Student: What is the target, and where does the binder sit?

Tutor: It is the exonuclease SbcC from Betaproteobacteria, or possibly one domain of it. The site is mostly helical, taking in the target's G24, Q31, E50, N54, H72, V73, E74, R76, R77, W78 and D81, with D69 and D71 in a loop.

Student: Here is the target sequence: MEVAATPLEQRLARLVVKNEVGLGGLASADQALAFALVWRVLPAGTTHSEPGINAQLKAALSGAAAWLDVDHVELRRWLVDSGWLWRDGWGREYRRVEPEGLTAEQGELAAALQALDAEAWVAGQRRRHQAAREQRRRLHAHGGQAA

And here is the starting minibinder, 94 residues long: GLERRIEEFRRRIEEAARELERAREEFERERFSRRQREEAERLLRYMKAYIGFAEDSLRELERGEIEPEDVEKHLRKFEELRRQVQEIFRRARQ

Here is the predicted structure of the unmutated complex.
């Protein structure tokens, strides 16, 4: 059995097991967790062209952030507007904002996620969630026969 | 072809911008509860955001980097948001 999950990890675990989650419908705290998760899987210290950052965002949306219902265009804009992704004035260069450039609140999220293998962690949460759903379906089927 | 689809998207984005402006004008004229006002303001912000996403996506389509459906889905989301804000306006008049 693993060490008990922190409250932040518990909240993130509830998000990543969902499907087709739109960013606009999330509470601010949940949006911040989603952005921090994407930030965590972007390469640090790398300057990207727009096609380059698009490739990284598409990869995130196929992996750790696959539970989000957004495309790379929306995600890129949200990350820039929120201060997680830096963009020059012409959209030619993009960089993951270094931890020193984040707000105190963002930095706390970044630090909490730094210890996670984000791809494996999300995949594990989704597997555990699916197993629990299957168990509940089996119990419901047995209990439903009494009705 | 693709050029015709791009021009059609351009027209739809321009129409969406006019629809947003009309919705903002109507929002300024109506009286709302605090909860209704907060929700309408949120929806209007997102309507503007999805116009921007559609514009950015259209530029990527022009460069051949995405498919027409990728632009279309931003415009569909805009229309969904528009319907929601119009429902708030309708209820506020009751």
């Amino acid at each position: 059995m693993e060490v008990a999950a922190t409250p932040l990890e518990q909240r993130l675990a509830r998000l990543v097991v969902k499907n087709e989650v739109g960013l606009g419908g999330l509470a601010s705290a949940d949006q911040a967790l989603a952005f921090a998760l994407v930030w965590r899987v972007l390469p640090a210290g790398t300057t990207h062209s727009e096609p380059g950052i698009n490739a990284q965002l598409k990869a995130a949306l196929s992996g750790a952030a696959a539970w989000l219902d957004v495309d790379h265009v929306e995600l890129r804009r949200w990350l820039v507007d929120s201060g997680w992704l830096w963009r020059d004035g012409w959209g030619r260069e993009y960089r993951r904002v270094e931890p020193e450039g984040l707000t105190a609140e963002q930095g706390e999220l970044a630090a909490a996620l730094q210890a996670l293998d984000a791809e494996a962690w999300v995949a594990g949460q989704r597997r555990r969630h699916q197993a629990a759903r299957e168990q509940r379906r089996r119990l419901h089927a047995h209990g439903g026969q009494a009705a | 072809g693709l050029e015709r689809r791009i021009e059609e998207f351009r027209r739809r984005i321009e129409e969406a911008a006019r629809e947003l402006e009309r919705a903002r004008e109507e929002f300024e004229r109506e009286r709302f509860s605090r909860r209704q006002r907060e929700e309408a303001e949120r929806l209007l912000r997102y309507m503007k955001a999805y116009i921007g996403f559609a514009e950015d996506s259209l530029r990527e389509l022009e460069r051949g980097e995405i498919e027409p459906e990728d632009v279309e889905k931003h415009l569909r989301k805009f229309e969904e948001l528009r319907r929601q804000v119009q429902e708030i306006f309708r209820r506020a008049r009751q």

How do they meet?

Tutor: Every structure and binding effect here is computed, not measured. On binder helix 2, R42 and Y46 hydrogen-bond to the backbone of target G24. Binder Y46, Y50 and F53 cover a patch formed by target G24, E74, R77 and W78, while binder D56, E60 and R63 form salt bridges. Helix 3 meets target D71 through K73 and H74.

Each variant carries a mutation in the binder and is compared with the template, the best design so far.

Student: Should I prioritize K73L?

Tutor: No, binding is predicted to fall. The binder's K73 rests against target D71, whereas leucine finds no lasting partner. A short, nonpolar side chain probably suits this acidic loop less well than a long, positive one.

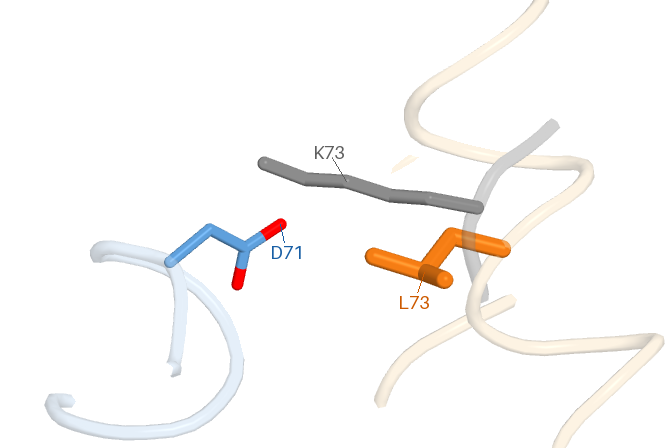
K73L beside target D71, with the old side chain in gray, the new one in orange and target residues in blue. These views use one predicted model apiece and draw its polar contacts as dashes; the discussion ignores those that don't recur across predictions.

Student: I'm thinking about I66K. Is it worth it?

Tutor: Probably not; a large drop in binding is predicted. I66 lies in a binder loop and only grazes target H72, yet with lysine the complex cannot be placed reliably. So slight a contact doesn't explain that. Perhaps isoleucine supports the binder's own fold.

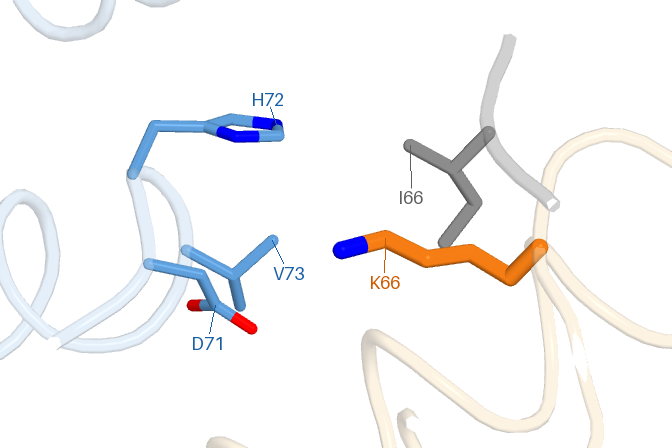
I66K with target D71, H72 and V73.

Student: Tell me whether H74R affects binding.

Tutor: It seems to: predicted binding weakens sharply. The binder's H74 hydrogen-bonds to target D71, and the arginine variant has no dependable docking arrangement. A positive charge looks attractive near aspartate, but arginine may be too long for this spot.

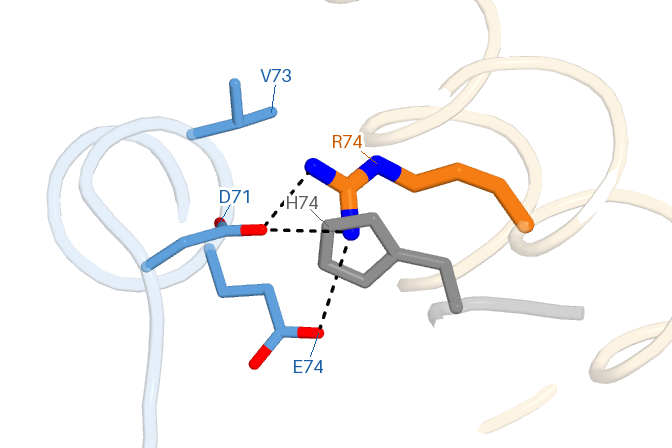
H74R with target D71, V73 and E74.

Student: Is R63K predicted to strengthen or weaken binding?

Tutor: To weaken it, by a lot. Both residues form a salt bridge from binder helix 2 to target E50, so the contacts don't account for the loss. Arginine's broad guanidinium group may hold the carboxylate in a way lysine cannot.

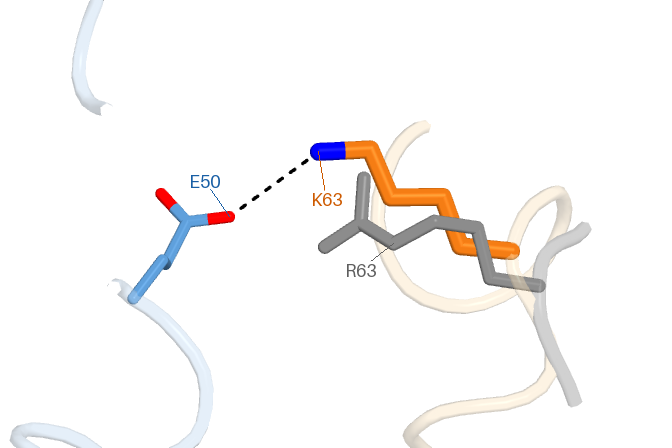
R63K beside target E50.

Student: Is E60W a stronger binder than the template?

Tutor: No, it is predicted to be far weaker. The binder's E60 hydrogen-bonds to target N54 and H72 and forms a salt bridge with R76, despite lying near the like-charged E50. With tryptophan, no trustworthy binding arrangement emerges. A bulky, neutral ring presumably cannot serve that polar cluster.

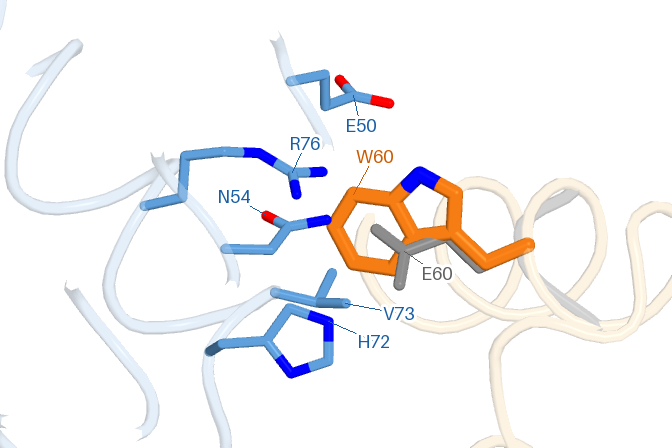
E60W, laid onto the earlier design's pose, with target E50, N54, H72, V73 and R76.

Student: Classify A49F as affinity-enhancing, affinity-reducing or neutral.

Tutor: Affinity-enhancing, by prediction. Alanine here on binder helix 2 makes no consistent contact, while phenylalanine reaches target W78. Laying one aromatic side chain against another plausibly helps in this setting. A49F joins the template.

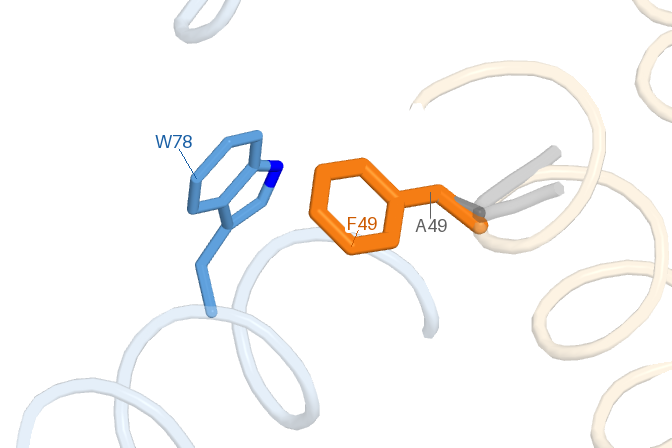
A49F beside target W78.

Student: Should I put F53I high on my list?

Tutor: Yes, binding is predicted to rise. The binder's F53 lies against target E74, R77 and W78, and isoleucine keeps E74 and R77 but gives up W78. Meanwhile binder F49, a helical turn away, extends its contacts to target R77 and D81. The smaller residue may let its neighbor settle in.

There are apparent costs: binder Y46 loses its hydrogen bond to target G24, binder K73 leaves target D71, and binder D70 comes near that same aspartate. Even so, the template becomes A49F/F53I.

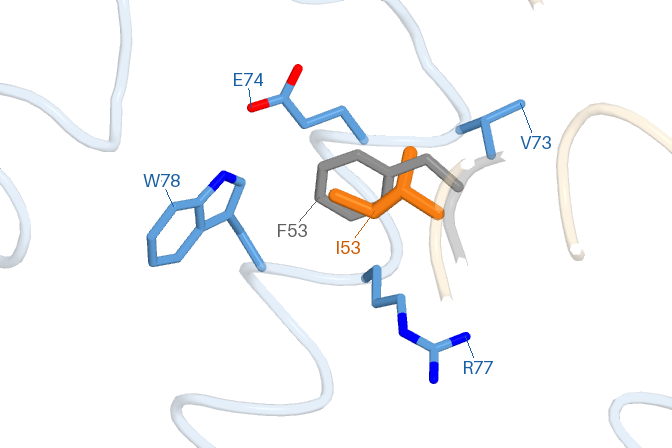
F53I with target V73, E74, R77 and W78.

Student: Would D70E be worth making?

Tutor: Not for binding; no real change is expected. On binder helix 3, either residue leaves a negative charge close to target D71. Lengthening the side chain presumably does nothing to relieve the repulsion, and the template keeps D70.

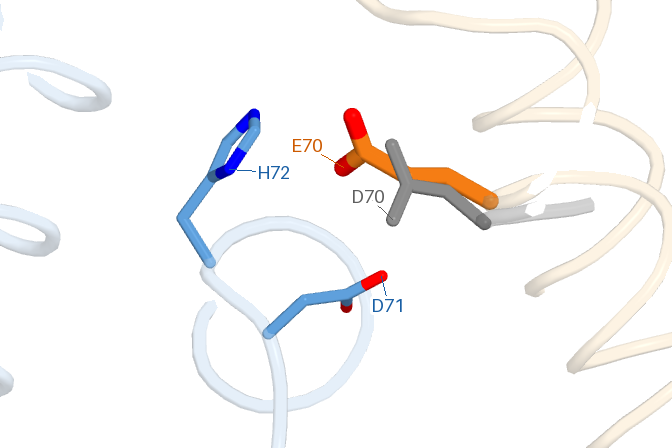
D70E with target D71 and H72.

Student: Does H74N affect binding?

Tutor: It doesn't appear to in the prediction. Asparagine preserves histidine's hydrogen bond to target D71, which suggests that a compact polar residue is enough. Elsewhere, binder K77 gains a hydrogen bond to the backbone of target D69 and a salt bridge with target E74, and the repulsion at binder D70 disappears. These bring no net gain, so H74 stays.

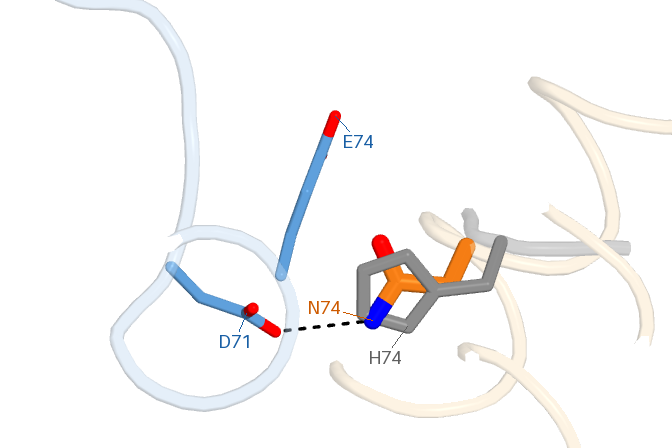
H74N with target D71 and E74.

Student: Would H74F strengthen or weaken binding?

Tutor: It is predicted to weaken it. Phenylalanine leans against target D71 and E74 but cannot make histidine's hydrogen bond, probably a poor exchange beside carboxylates. Binder K73 also switches its salt bridge from target D69 to D71, and binder R59 approaches the like-charged target R87.

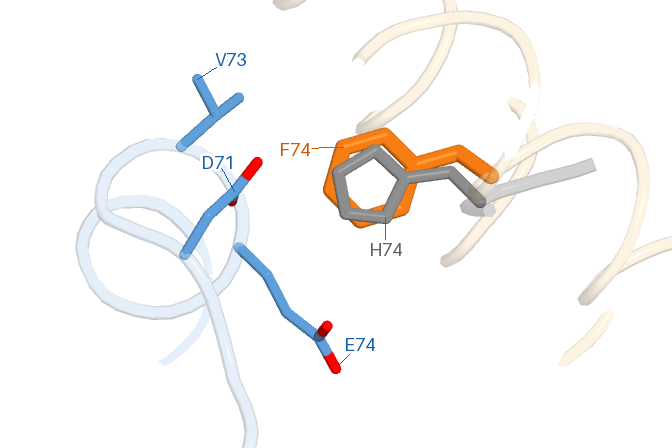
H74F with target D71, V73 and E74.

Student: Does K73R bind more strongly than the template?

Tutor: No, the two are predicted to be equivalent. In this template, K73 forms a salt bridge with target D69. Arginine keeps it, nestles against that residue and hydrogen-bonds to its backbone, without evident benefit. Together with the leucine result, this suggests that a long, positive side chain is what matters. K73 stays.

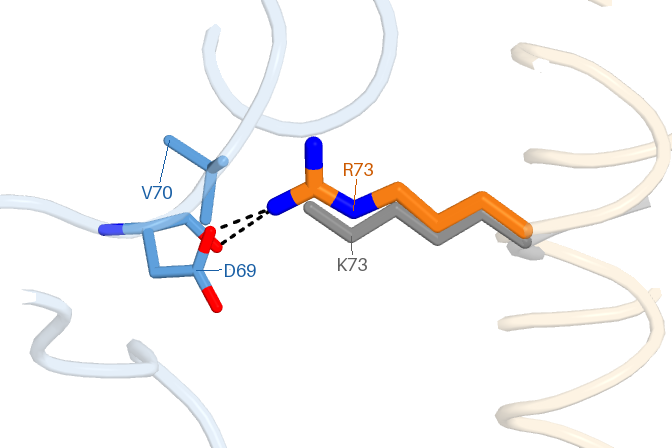
K73R with target D69 and V70.

Student: How would you classify I53M?

Tutor: As strongly affinity-reducing, in the prediction. Methionine touches target E74 and R77 just as isoleucine does, and binder K73 moves from target D69 to D71. Those contacts hardly explain so large a loss. Isoleucine's compact, branched shape may fit better than either flexible methionine or bulky phenylalanine.

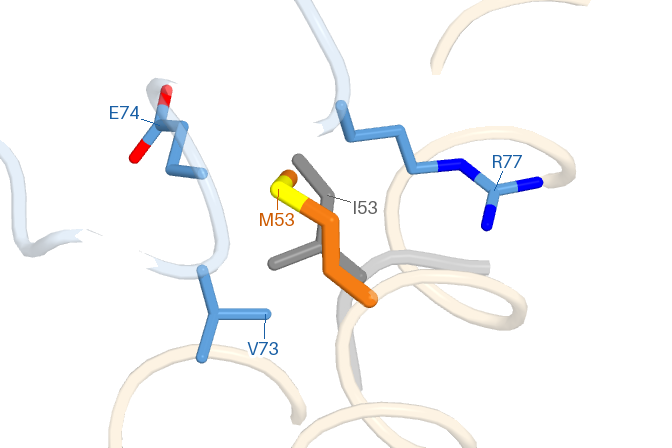
I53M with target V73, E74 and R77.

Student: Should I give F49S priority?

Tutor: There is no particular reason to; predicted binding is about unchanged. The binder's F49 lies against target R77, W78 and D81, while serine merely brushes R77 and D81. However, binder D56 gains a salt bridge with target R76, binder H74 meets target V73, and binder K73 trades target D69 for D71.

Those shifts may compensate. The template keeps F49, but the ring is evidently not essential with I53 present.

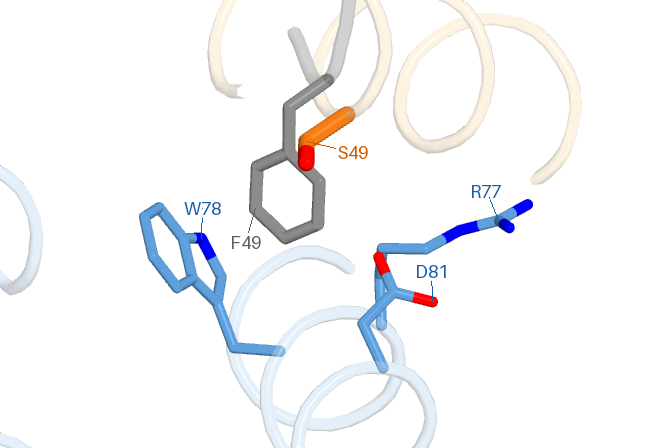
F49S with target R77, W78 and D81.

Student: What about F49W? Is that worthwhile?

Tutor: Probably not; binding is predicted to fall. Tryptophan retains the contacts with target W78 and D81 but loses R77. Since serine is tolerated with hardly any contact, that loss alone is an unlikely cause. The larger ring may simply fit awkwardly.

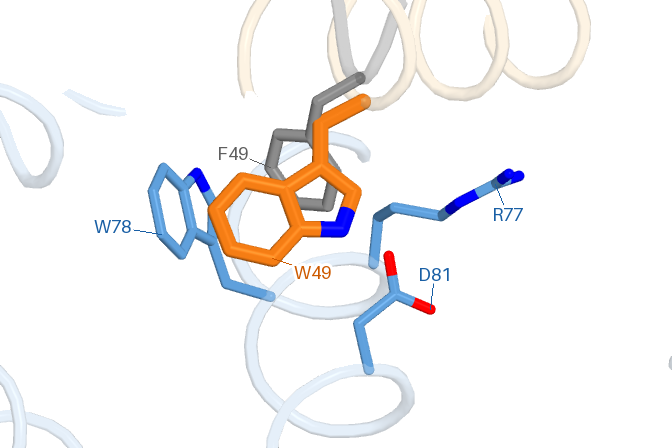
F49W with target R77, W78 and D81.

Student: Tell me whether E60Q changes binding.

Tutor: It seems to: modelled binding weakens. Glutamine keeps the hydrogen bond to target H72, but loses glutamate's bond to N54, its contact with V73 and its salt bridge with R76. The repulsion from target E50 goes, and binder D56 picks up R76, yet that falls short. With the shape so similar, the negative charge looks important.

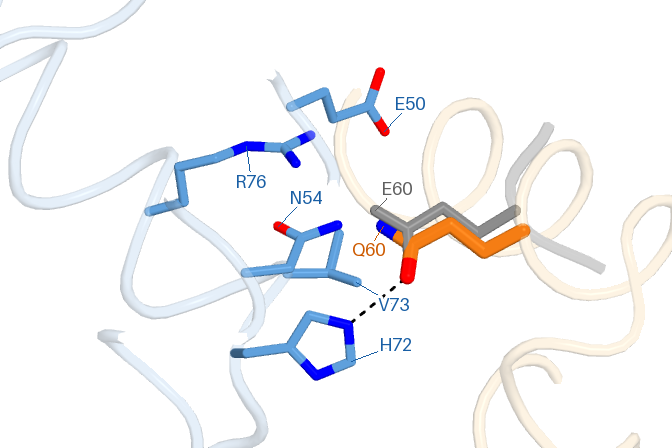
E60Q with target E50, N54, H72, V73 and R76.

Student: Is E60H expected to strengthen or weaken binding?

Tutor: To weaken it greatly. Histidine touches only target V73, giving up the polar links to N54, H72 and R76. Glutamine, which keeps part of that network, fares less badly than histidine or tryptophan, so the network itself probably matters.

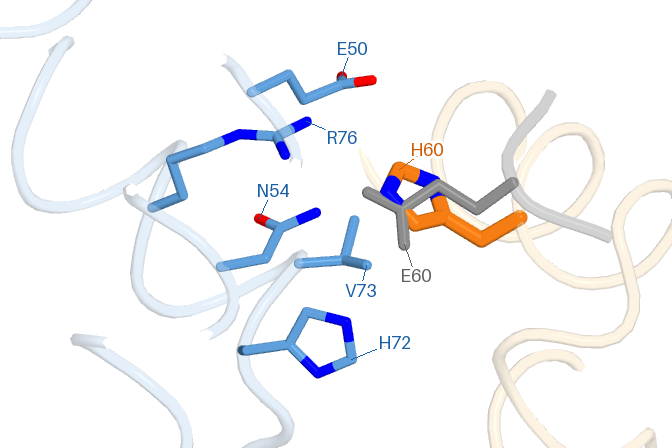
E60H with target E50, N54, H72, V73 and R76.

Student: Which design comes out best overall?

Tutor: A49F/F53I, which is predicted to bind better than the start and has a confidently modelled interface. Its sequence is: GLERRIEEFRRRIEEAARELERAREEFERERFSRRQREEAERLLRYMKFYIGIAEDSLRELERGEIEPEDVEKHLRKFEELRRQVQEIFRRARQ

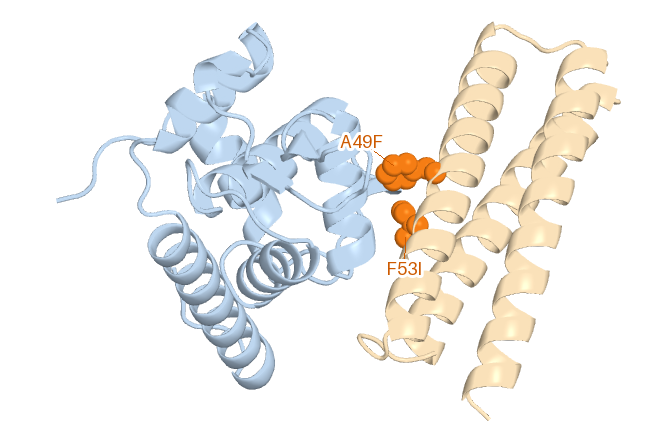
The whole final complex, with the target in pale blue, the binder in pale orange and the side chains that differ from the start as orange spheres.

Student: So what does this target want from a binder?

Tutor: The predictions favor an interface carried by binder helix 2, with nonpolar packing beside a charged network. At binder position 53 they prefer isoleucine, against target E74 and R77. At 49, phenylalanine reaches target R77, W78 and D81, although serine does about as well alongside I53.

They favor glutamate at binder 60 for target N54, H72 and R76, and arginine at 63 for target E50. Binder Y46, Y50 and D56 also contact the target, as does the backbone of G52, but their importance is untested.

On helix 3, the target's acidic loop is best met by lysine or arginine at binder 73 and histidine or asparagine at 74, with aspartate and glutamate interchangeable at 70.

The predictions argue against replacing E60 with a neutral residue, putting lysine at 63 or 66, and using tryptophan at 49, methionine at 53, leucine at 73, or arginine or phenylalanine at 74.